Researcher: The target is 5'-deoxynucleotidase: MKKENKNRSVEQIANFVYEAGALAKTPRSGLWVLGSGRQSVAEHILRTSYIAYALCHLTPEANKNRVIFLALMHDIGEGRTSDLNYIHQRYGRLAEGEAVKDIAASVPFGEEIKVAYEEEQARVSIEARLAKDADNLEWIATLREEEVKGNIKARSWVKIAEKRLKTEAGQAVGARLLKTNPDAWWFDEKDKWFVTRAPSEKPWKTAEKKEKRQEGKK

The starting design is a 67-residue minibinder: GVAEKMDEVARLIDQQPDPNDEFTQIAKRLLAYNRKQLAKMSPDDVAGRKYLMRAAQELAAELRRRQ

The predicted pose of the binder on its target:
Amino acid sequence: MKKENKNRSVEQIANFVYEAGALAKTPRSGLWVLGSGRQSVAEHILRTSYIAYALCHLTPEANKNRVIFLALMHDIGEGRTSDLNYIHQRYGRLAEGEAVKDIAASVPFGEEIKVAYEEEQARVSIEARLAKDADNLEWIATLREEEVKGNIKARSWVKIAEKRLKTEAGQAVGARLLKTNPDAWWFDEKDKWFVTRAPSEKPWKTAEKKEKRQEGKK
Amino acid sequence: GVAEKMDEVARLIDQQPDPNDEFTQIAKRLLAYNRKQLAKMSPDDVAGRKYLMRAAQELAAELRRRQ
Repeated sequence: MKKENKNRSVEQIANFVYEAGALAKTPRSGLWVLGSGRQSVAEHILRTSYIAYALCHLTPEANKNRVIFLALMHDIGEGRTSDLNYIHQRYGRLAEGEAVKDIAASVPFGEEIKVAYEEEQARVSIEARLAKDADNLEWIATLREEEVKGNIKARSWVKIAEKRLKTEAGQAVGARLLKTNPDAWWFDEKDKWFVTRAPSEKPWKTAEKKEKRQEGKK
Repeated sequence: GVAEKMDEVARLIDQQPDPNDEFTQIAKRLLAYNRKQLAKMSPDDVAGRKYLMRAAQELAAELRRRQ
């Protein structure tokens, strides 16, 4: 009796493990319309979850674990439905709610998946608003990356996406993403290391030296 | 506390004009799930209890707005 129930749960989990892999095979179709770039739904979900985590630093009242879980689950149904871009959405719709219902029925922990999906969609809780902002911020980051590669169509799309941000934290991060070069975290053309490749001039050692000098001047 | 605020949410759900409204149905499921979480929750889980209280407050406020 208990062994049979555990064996059924293990079988359901094994199927879920393979189903989650479909997210990596599902393209984000908005990039087709944009005309450059590629991204899977899995890659989108991964960065969305990191952004959700970071937004919690700016929103200490939010439950961090909940925000991350909402972000992780928000597009899980797209492994079954695909991701529908704005052109296609005007002339059709996906049964995303039904896909999430079927996913929830396929595993013993499905209720929490369905509840997380619905909470994120309703956008009432602070956690849901942050998770939805993280979703939109991931799109903004993707568009900014394509813009700096030379796709000037992305400029107006970024402005539209920025208007979807609803939390103070989301809006602050969104505004800063528009002003930040996507490579600034690792690349500084004034850093000699990128010319010399000398071990003593590695970027993290150089940054430490700059920070210490600035602290000393204060 | 949390249970009392959840009872308020339940009453507000029952007062909605259309019981088949999509948000009302979502609120029912969120409330039912959160009651299960509260029942399982350690007394020492301060962050989780704060989350459940705020979630109930947010649901109550939104249900009032939709009346």

Modeller: Nothing here is measured; all structures and effects on binding are computed predictions.

Researcher: Briefly, what do R29H and E58Y together in the binder do to binding?

Modeller: They impair predicted binding severely. Originally, R29 on binder helix 2 forms a salt bridge with target E118, while E58 on helix 3 rests against target S125 and hydrogen-bonds to the backbone of target I126. The variant cannot be placed reliably on the target, so its contacts are unknown, and neither substitution can be blamed alone. The starting design remains the running best.

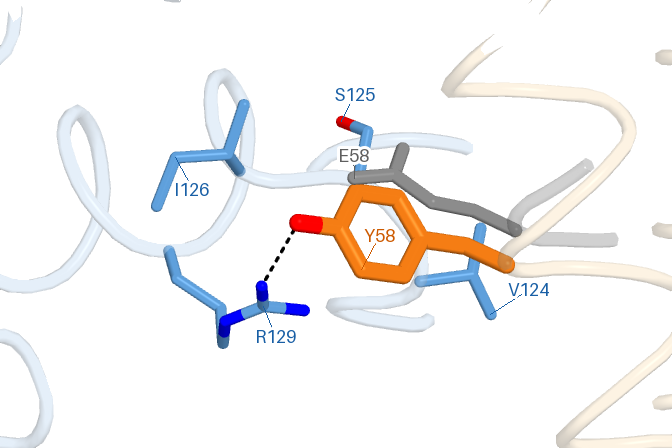
Binder E58Y is shown with target V124, S125, I126 and R129, the old side chain in gray, the new one in orange and the target residues in blue. Only one of the repeated predictions is pictured each time, with dashes for its possible hydrogen bonds; the text goes by what most predictions agree on, which may be fewer bonds.

Researcher: Where does the Y51Q variant land relative to the running best?

Modeller: Below it in the predictions, so Y51 stays. This helix 3 tyrosine lies against target N63, R66 and E127 and hydrogen-bonds to target R66 and E119. With glutamine, no dependable binding arrangement emerges. Glutamine can still form hydrogen bonds, so the ring's reach and broad surface may be what is missing.

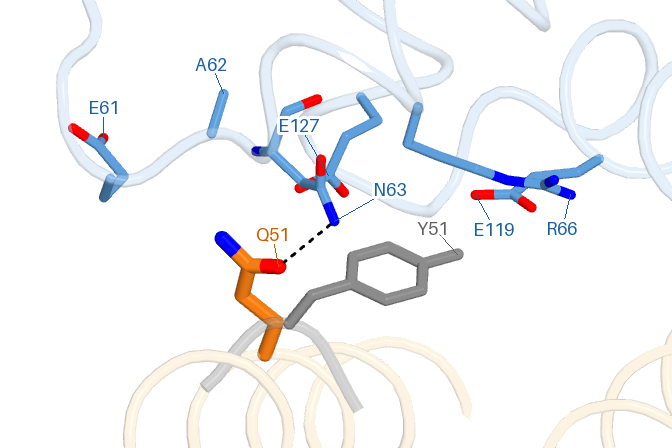
Binder Y51Q is shown with target residues including N63, R66, E119 and E127.

Researcher: Any binding penalty from A60E?

Modeller: None is predicted, and no bonus either. Neither alanine nor glutamate at this helix 3 position keeps a contact with the target, which probably explains why the added charge matters so little. The substitution is not kept.

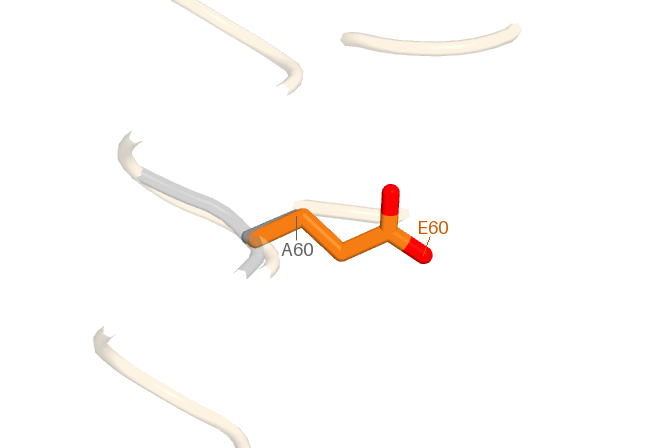
Binder A60E is shown, with no target residue near enough to draw.

Researcher: Weaker or stronger: the binder with A55L and Q57K?

Modeller: Stronger, as modelled, and this becomes the running best. Both sit on helix 3. Binder A55 has no lasting contact, whereas the longer leucine just grazes target E119 and S125. Position 57 engages the target neither before nor after. Leucine may fill a little space at the interface edge, but the gain belongs to the pair.

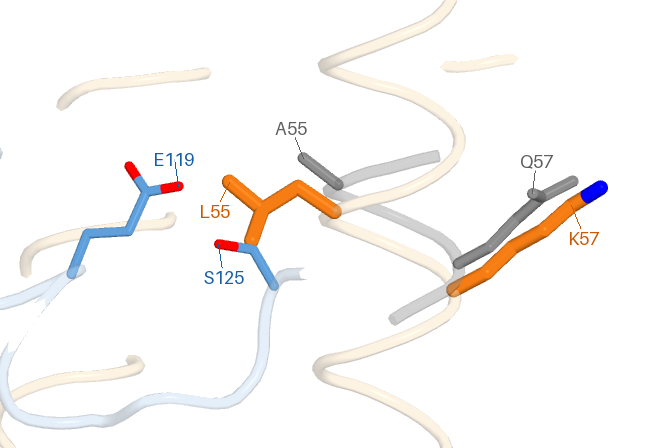
Binder A55L and Q57K are shown with target E119 and S125.

Researcher: In brief, how does K40Q affect binding?

Modeller: It improves predicted binding and is carried forward. Neither side chain at this helix 2 position holds a target contact. Elsewhere, binder Y51 loses its packing against target R66 and its hydrogen bonds to target R66 and E119. The contacts don't explain the gain, though they suggest those bonds are dispensable.

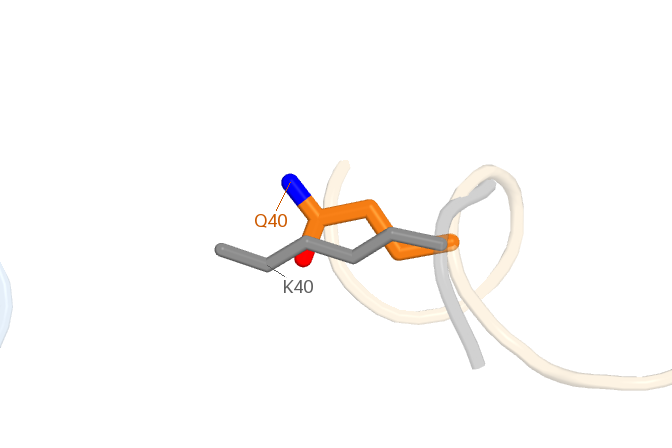
Binder K40Q is shown, with no target residue within drawing range.

Researcher: Where does the variant with R29N and E62Y stand against the running best?

Modeller: On par, by prediction, so neither is adopted. Binder R29 packs against target E118 and forms a salt bridge with it, but also sits near the positive target K114. Asparagine keeps the packing and hydrogen-bonds to E118 instead, perhaps trading some attraction for less repulsion. On binder helix 3, position 62 leans on target V124 as either glutamate or tyrosine. The two substitutions could also be offsetting each other.

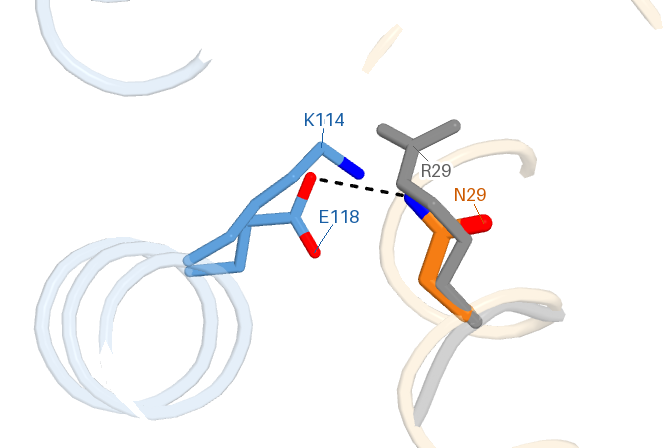
Binder R29N is shown with target K114 and E118.

Researcher: Is there a binding penalty from L30V with E62H?

Modeller: Yes, a large predicted penalty, and both are dropped. L30 on binder helix 2 rests against target E119, a contact the shorter valine does not hold. Histidine at binder position 62 still meets target V124. That points toward valine, which also favors helices less than leucine does, but the paired change leaves this an inference.

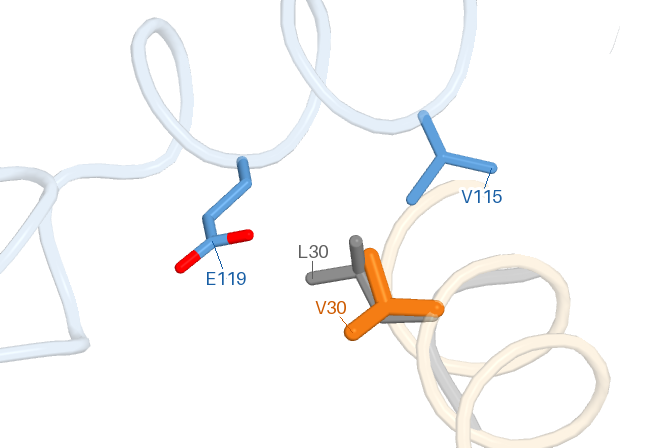
Binder L30V is shown with target V115 and E119.

Researcher: Is the binder weaker or stronger with M41A and L55A?

Modeller: Weaker in the model, so M41 and L55 stay. Binder position 41 lies in a loop and has no persistent target contact either way. Returning position 55 to alanine removes light touches on target E119, S125 and E127. Meanwhile, binder A47 gains a backbone hydrogen bond to target N63, and binder Y51 regains packing on target R66 and its bond to target E119, without making up the loss. This fits a useful role for L55, although losing the methionine could matter too.

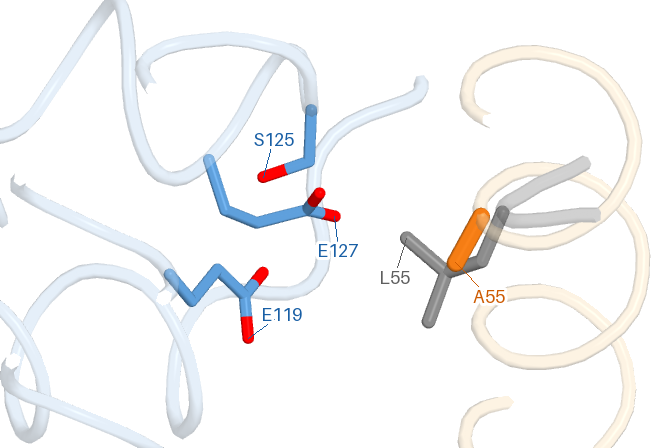
Binder L55A is shown with target E119, S125 and E127.

Researcher: Briefly, what does N34W do to binding?

Modeller: It improves computed binding and joins the running best. Neither asparagine nor tryptophan at this helix 2 position makes a sustained target contact, but binder E22 gains a hydrogen bond to target Q121. The large ring may adjust how the helix sits, though no direct contact accounts for the improvement.

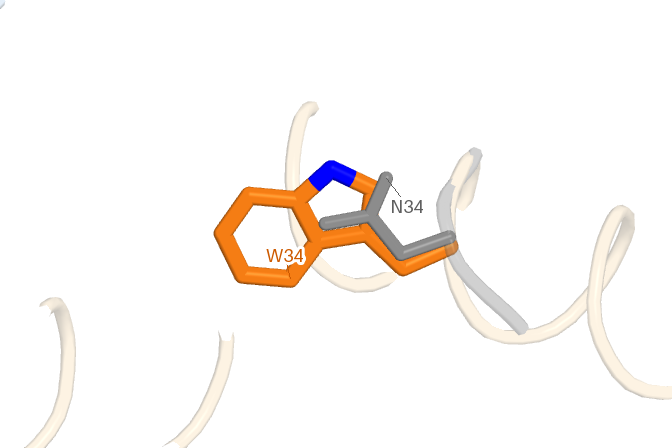
Binder N34W is shown, with no target residue close enough to include.

Researcher: Where does R29W fall relative to the running best?

Modeller: Far below it in predicted binding, so R29 stays. The arginine's salt bridge and packing with target E118 disappear, and tryptophan only brushes target K114. Since the asparagine variant holds its ground while hydrogen-bonding to E118, this position seems to need a polar partner for that glutamate, though not necessarily a charged one.

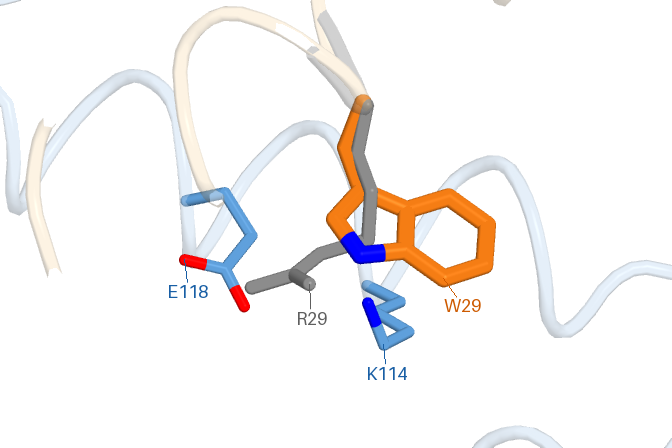
Binder R29W is shown with target K114 and E118.

Researcher: Does Y33H carry any binding penalty?

Modeller: Yes, a penalty is predicted, and it is not kept. Y33 on binder helix 2 lies across target E111 and V115, whereas histidine retains only V115. The smaller ring probably cannot cover both the valine and the glutamate.

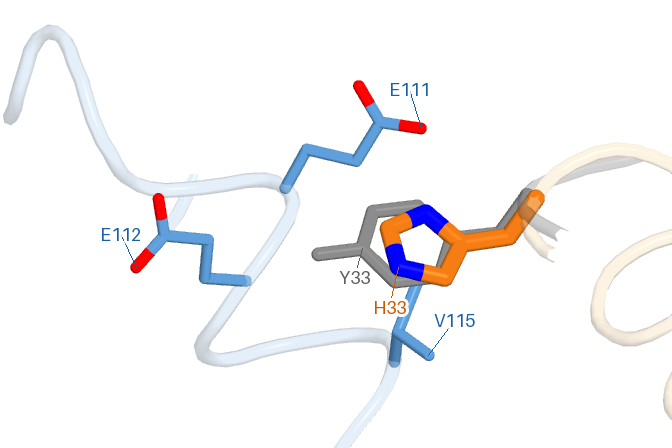
Binder Y33H is shown with target E111, E112 and V115.

Researcher: Weaker or stronger with L30Y?

Modeller: Much weaker, as predicted, so leucine stays. Where leucine meets only target E119, tyrosine presses against target E118, E119 and A122 and hydrogen-bonds to the backbone of both glutamates. Binder Y51 also picks up target R66, while binder E22 loses its bond to target Q121. Added contacts need not mean a better fit: the bulky ring may push helix 2 out of place.

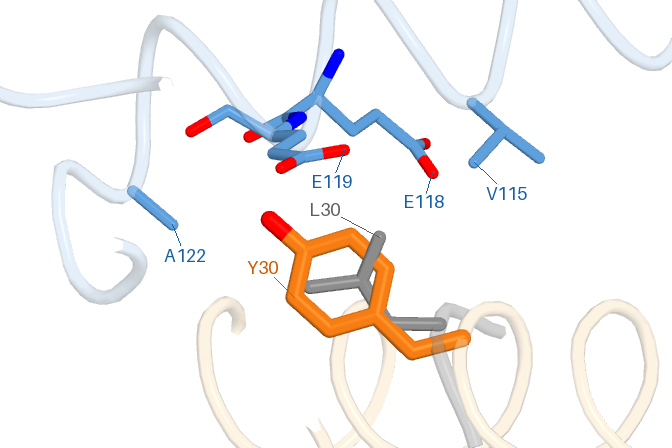
Binder L30Y is shown with target V115, E118, E119 and A122.

Researcher: In short, what is the effect of E58K on binding?

Modeller: It sharply impairs modelled binding and is discarded. Binder E58 sits against target S125 and near the negative target E127, so lysine might look like a better charge match. Yet the variant has no trustworthy placement on the target. That one charge pairing seems a poor guide to what the position needs.

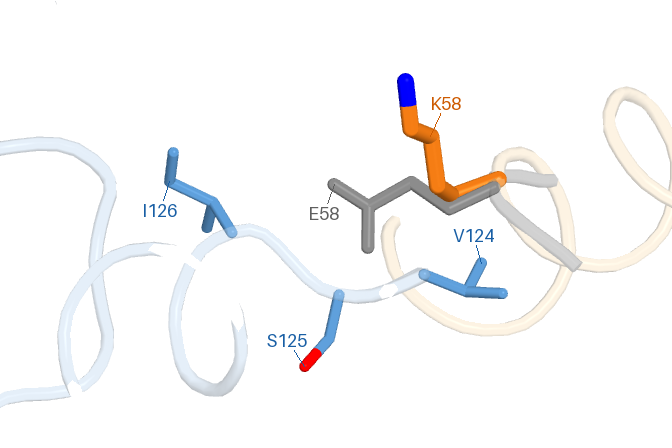
Binder E58K is shown with target V124, S125 and I126.

Researcher: Where does the R54A variant land against the running best?

Modeller: Far below it, by prediction, so R54 is retained. This helix 3 arginine forms a salt bridge with target E127, while alanine holds no contact. Binder Y51 gains packing on target E127, and binder E58 gains a hydrogen bond to the backbone of target I126 and a salt bridge with target R129. These do not compensate, which suggests the arginine's bridge is an important anchor.

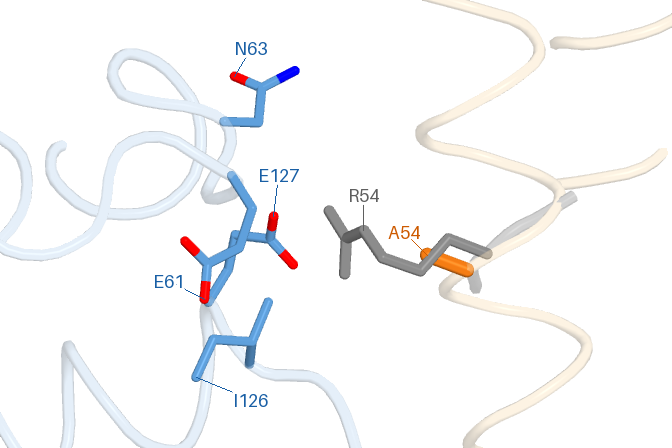
Binder R54A is shown with target E61, N63, I126 and E127.

Researcher: Any binding penalty from E58Y by itself?

Modeller: Yes, a heavy one in the predictions, and the running best is unchanged. Tyrosine lies against target V124 instead of S125. Binder Y33 gains contact with target E112, and binder W34 and Y51 engage target R66. However, binder E22, F23 and I26 lose their contacts with target Q121, A122 and E118, respectively, as though the binder has shifted. E58Y may therefore contribute to the earlier loss with R29H, though that does not clear the histidine.

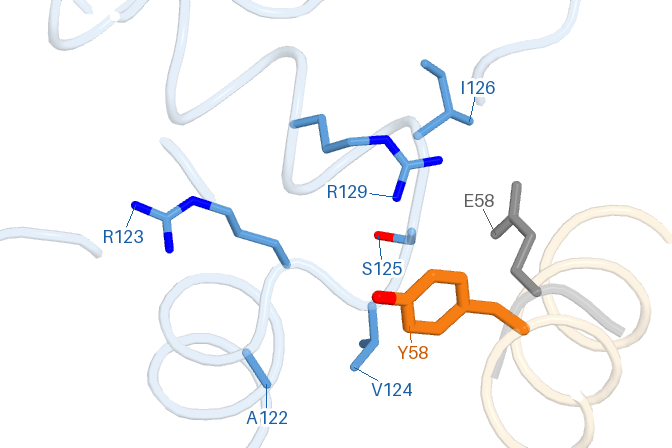
Binder E58Y is shown with target A122, R123, V124, S125, I126 and R129.

Researcher: Which design is best overall?

Modeller: The one carrying N34W, K40Q, A55L and Q57K. Its predicted binding is far better than the starting design's, and its interface is modelled with confidence. Its sequence is: GVAEKMDEVARLIDQQPDPNDEFTQIAKRLLAYWRKQLAQMSPDDVAGRKYLMRLAKELAAELRRRQ

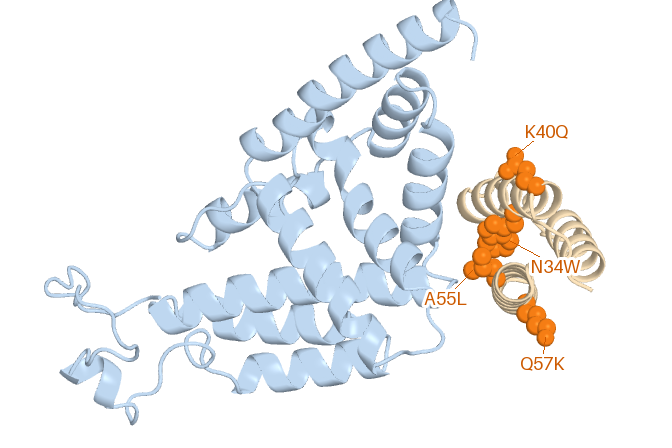
The whole final complex is shown with the target in pale blue, the binder in pale orange and the side chains that differ from the start as orange spheres.

Researcher: What does this target want from a binder?

Modeller: The predictions favor two helices laid against a glutamate-rich surface. Binder R54 supplies a positive charge for target E127, and binder position 29 a polar partner for target E118, with arginine retained and asparagine apparently tolerated. They favor a medium-sized hydrophobic leucine at binder position 30 against target E119, tyrosine at 33 across target E111 and V115, tyrosine at 51 against target N63, and glutamate at 58 beside target S125. Binder position 62, against target V124, seems to accept glutamate or tyrosine.

Binder E22 bonds to target Q121, binder F23 covers target A122 and V124, binder I26 meets target E118, and binder K36 pairs with target E111, but no variant tests these positions. The predicted gains come from positions with little or no direct contact, so the models favor preserving the central contacts and varying their surroundings. In the binder, they disfavor bulky rings at 29 or 30, probably a shorter side chain at 30, smaller replacements for Y33, Y51 or R54, and lysine or tyrosine at 58.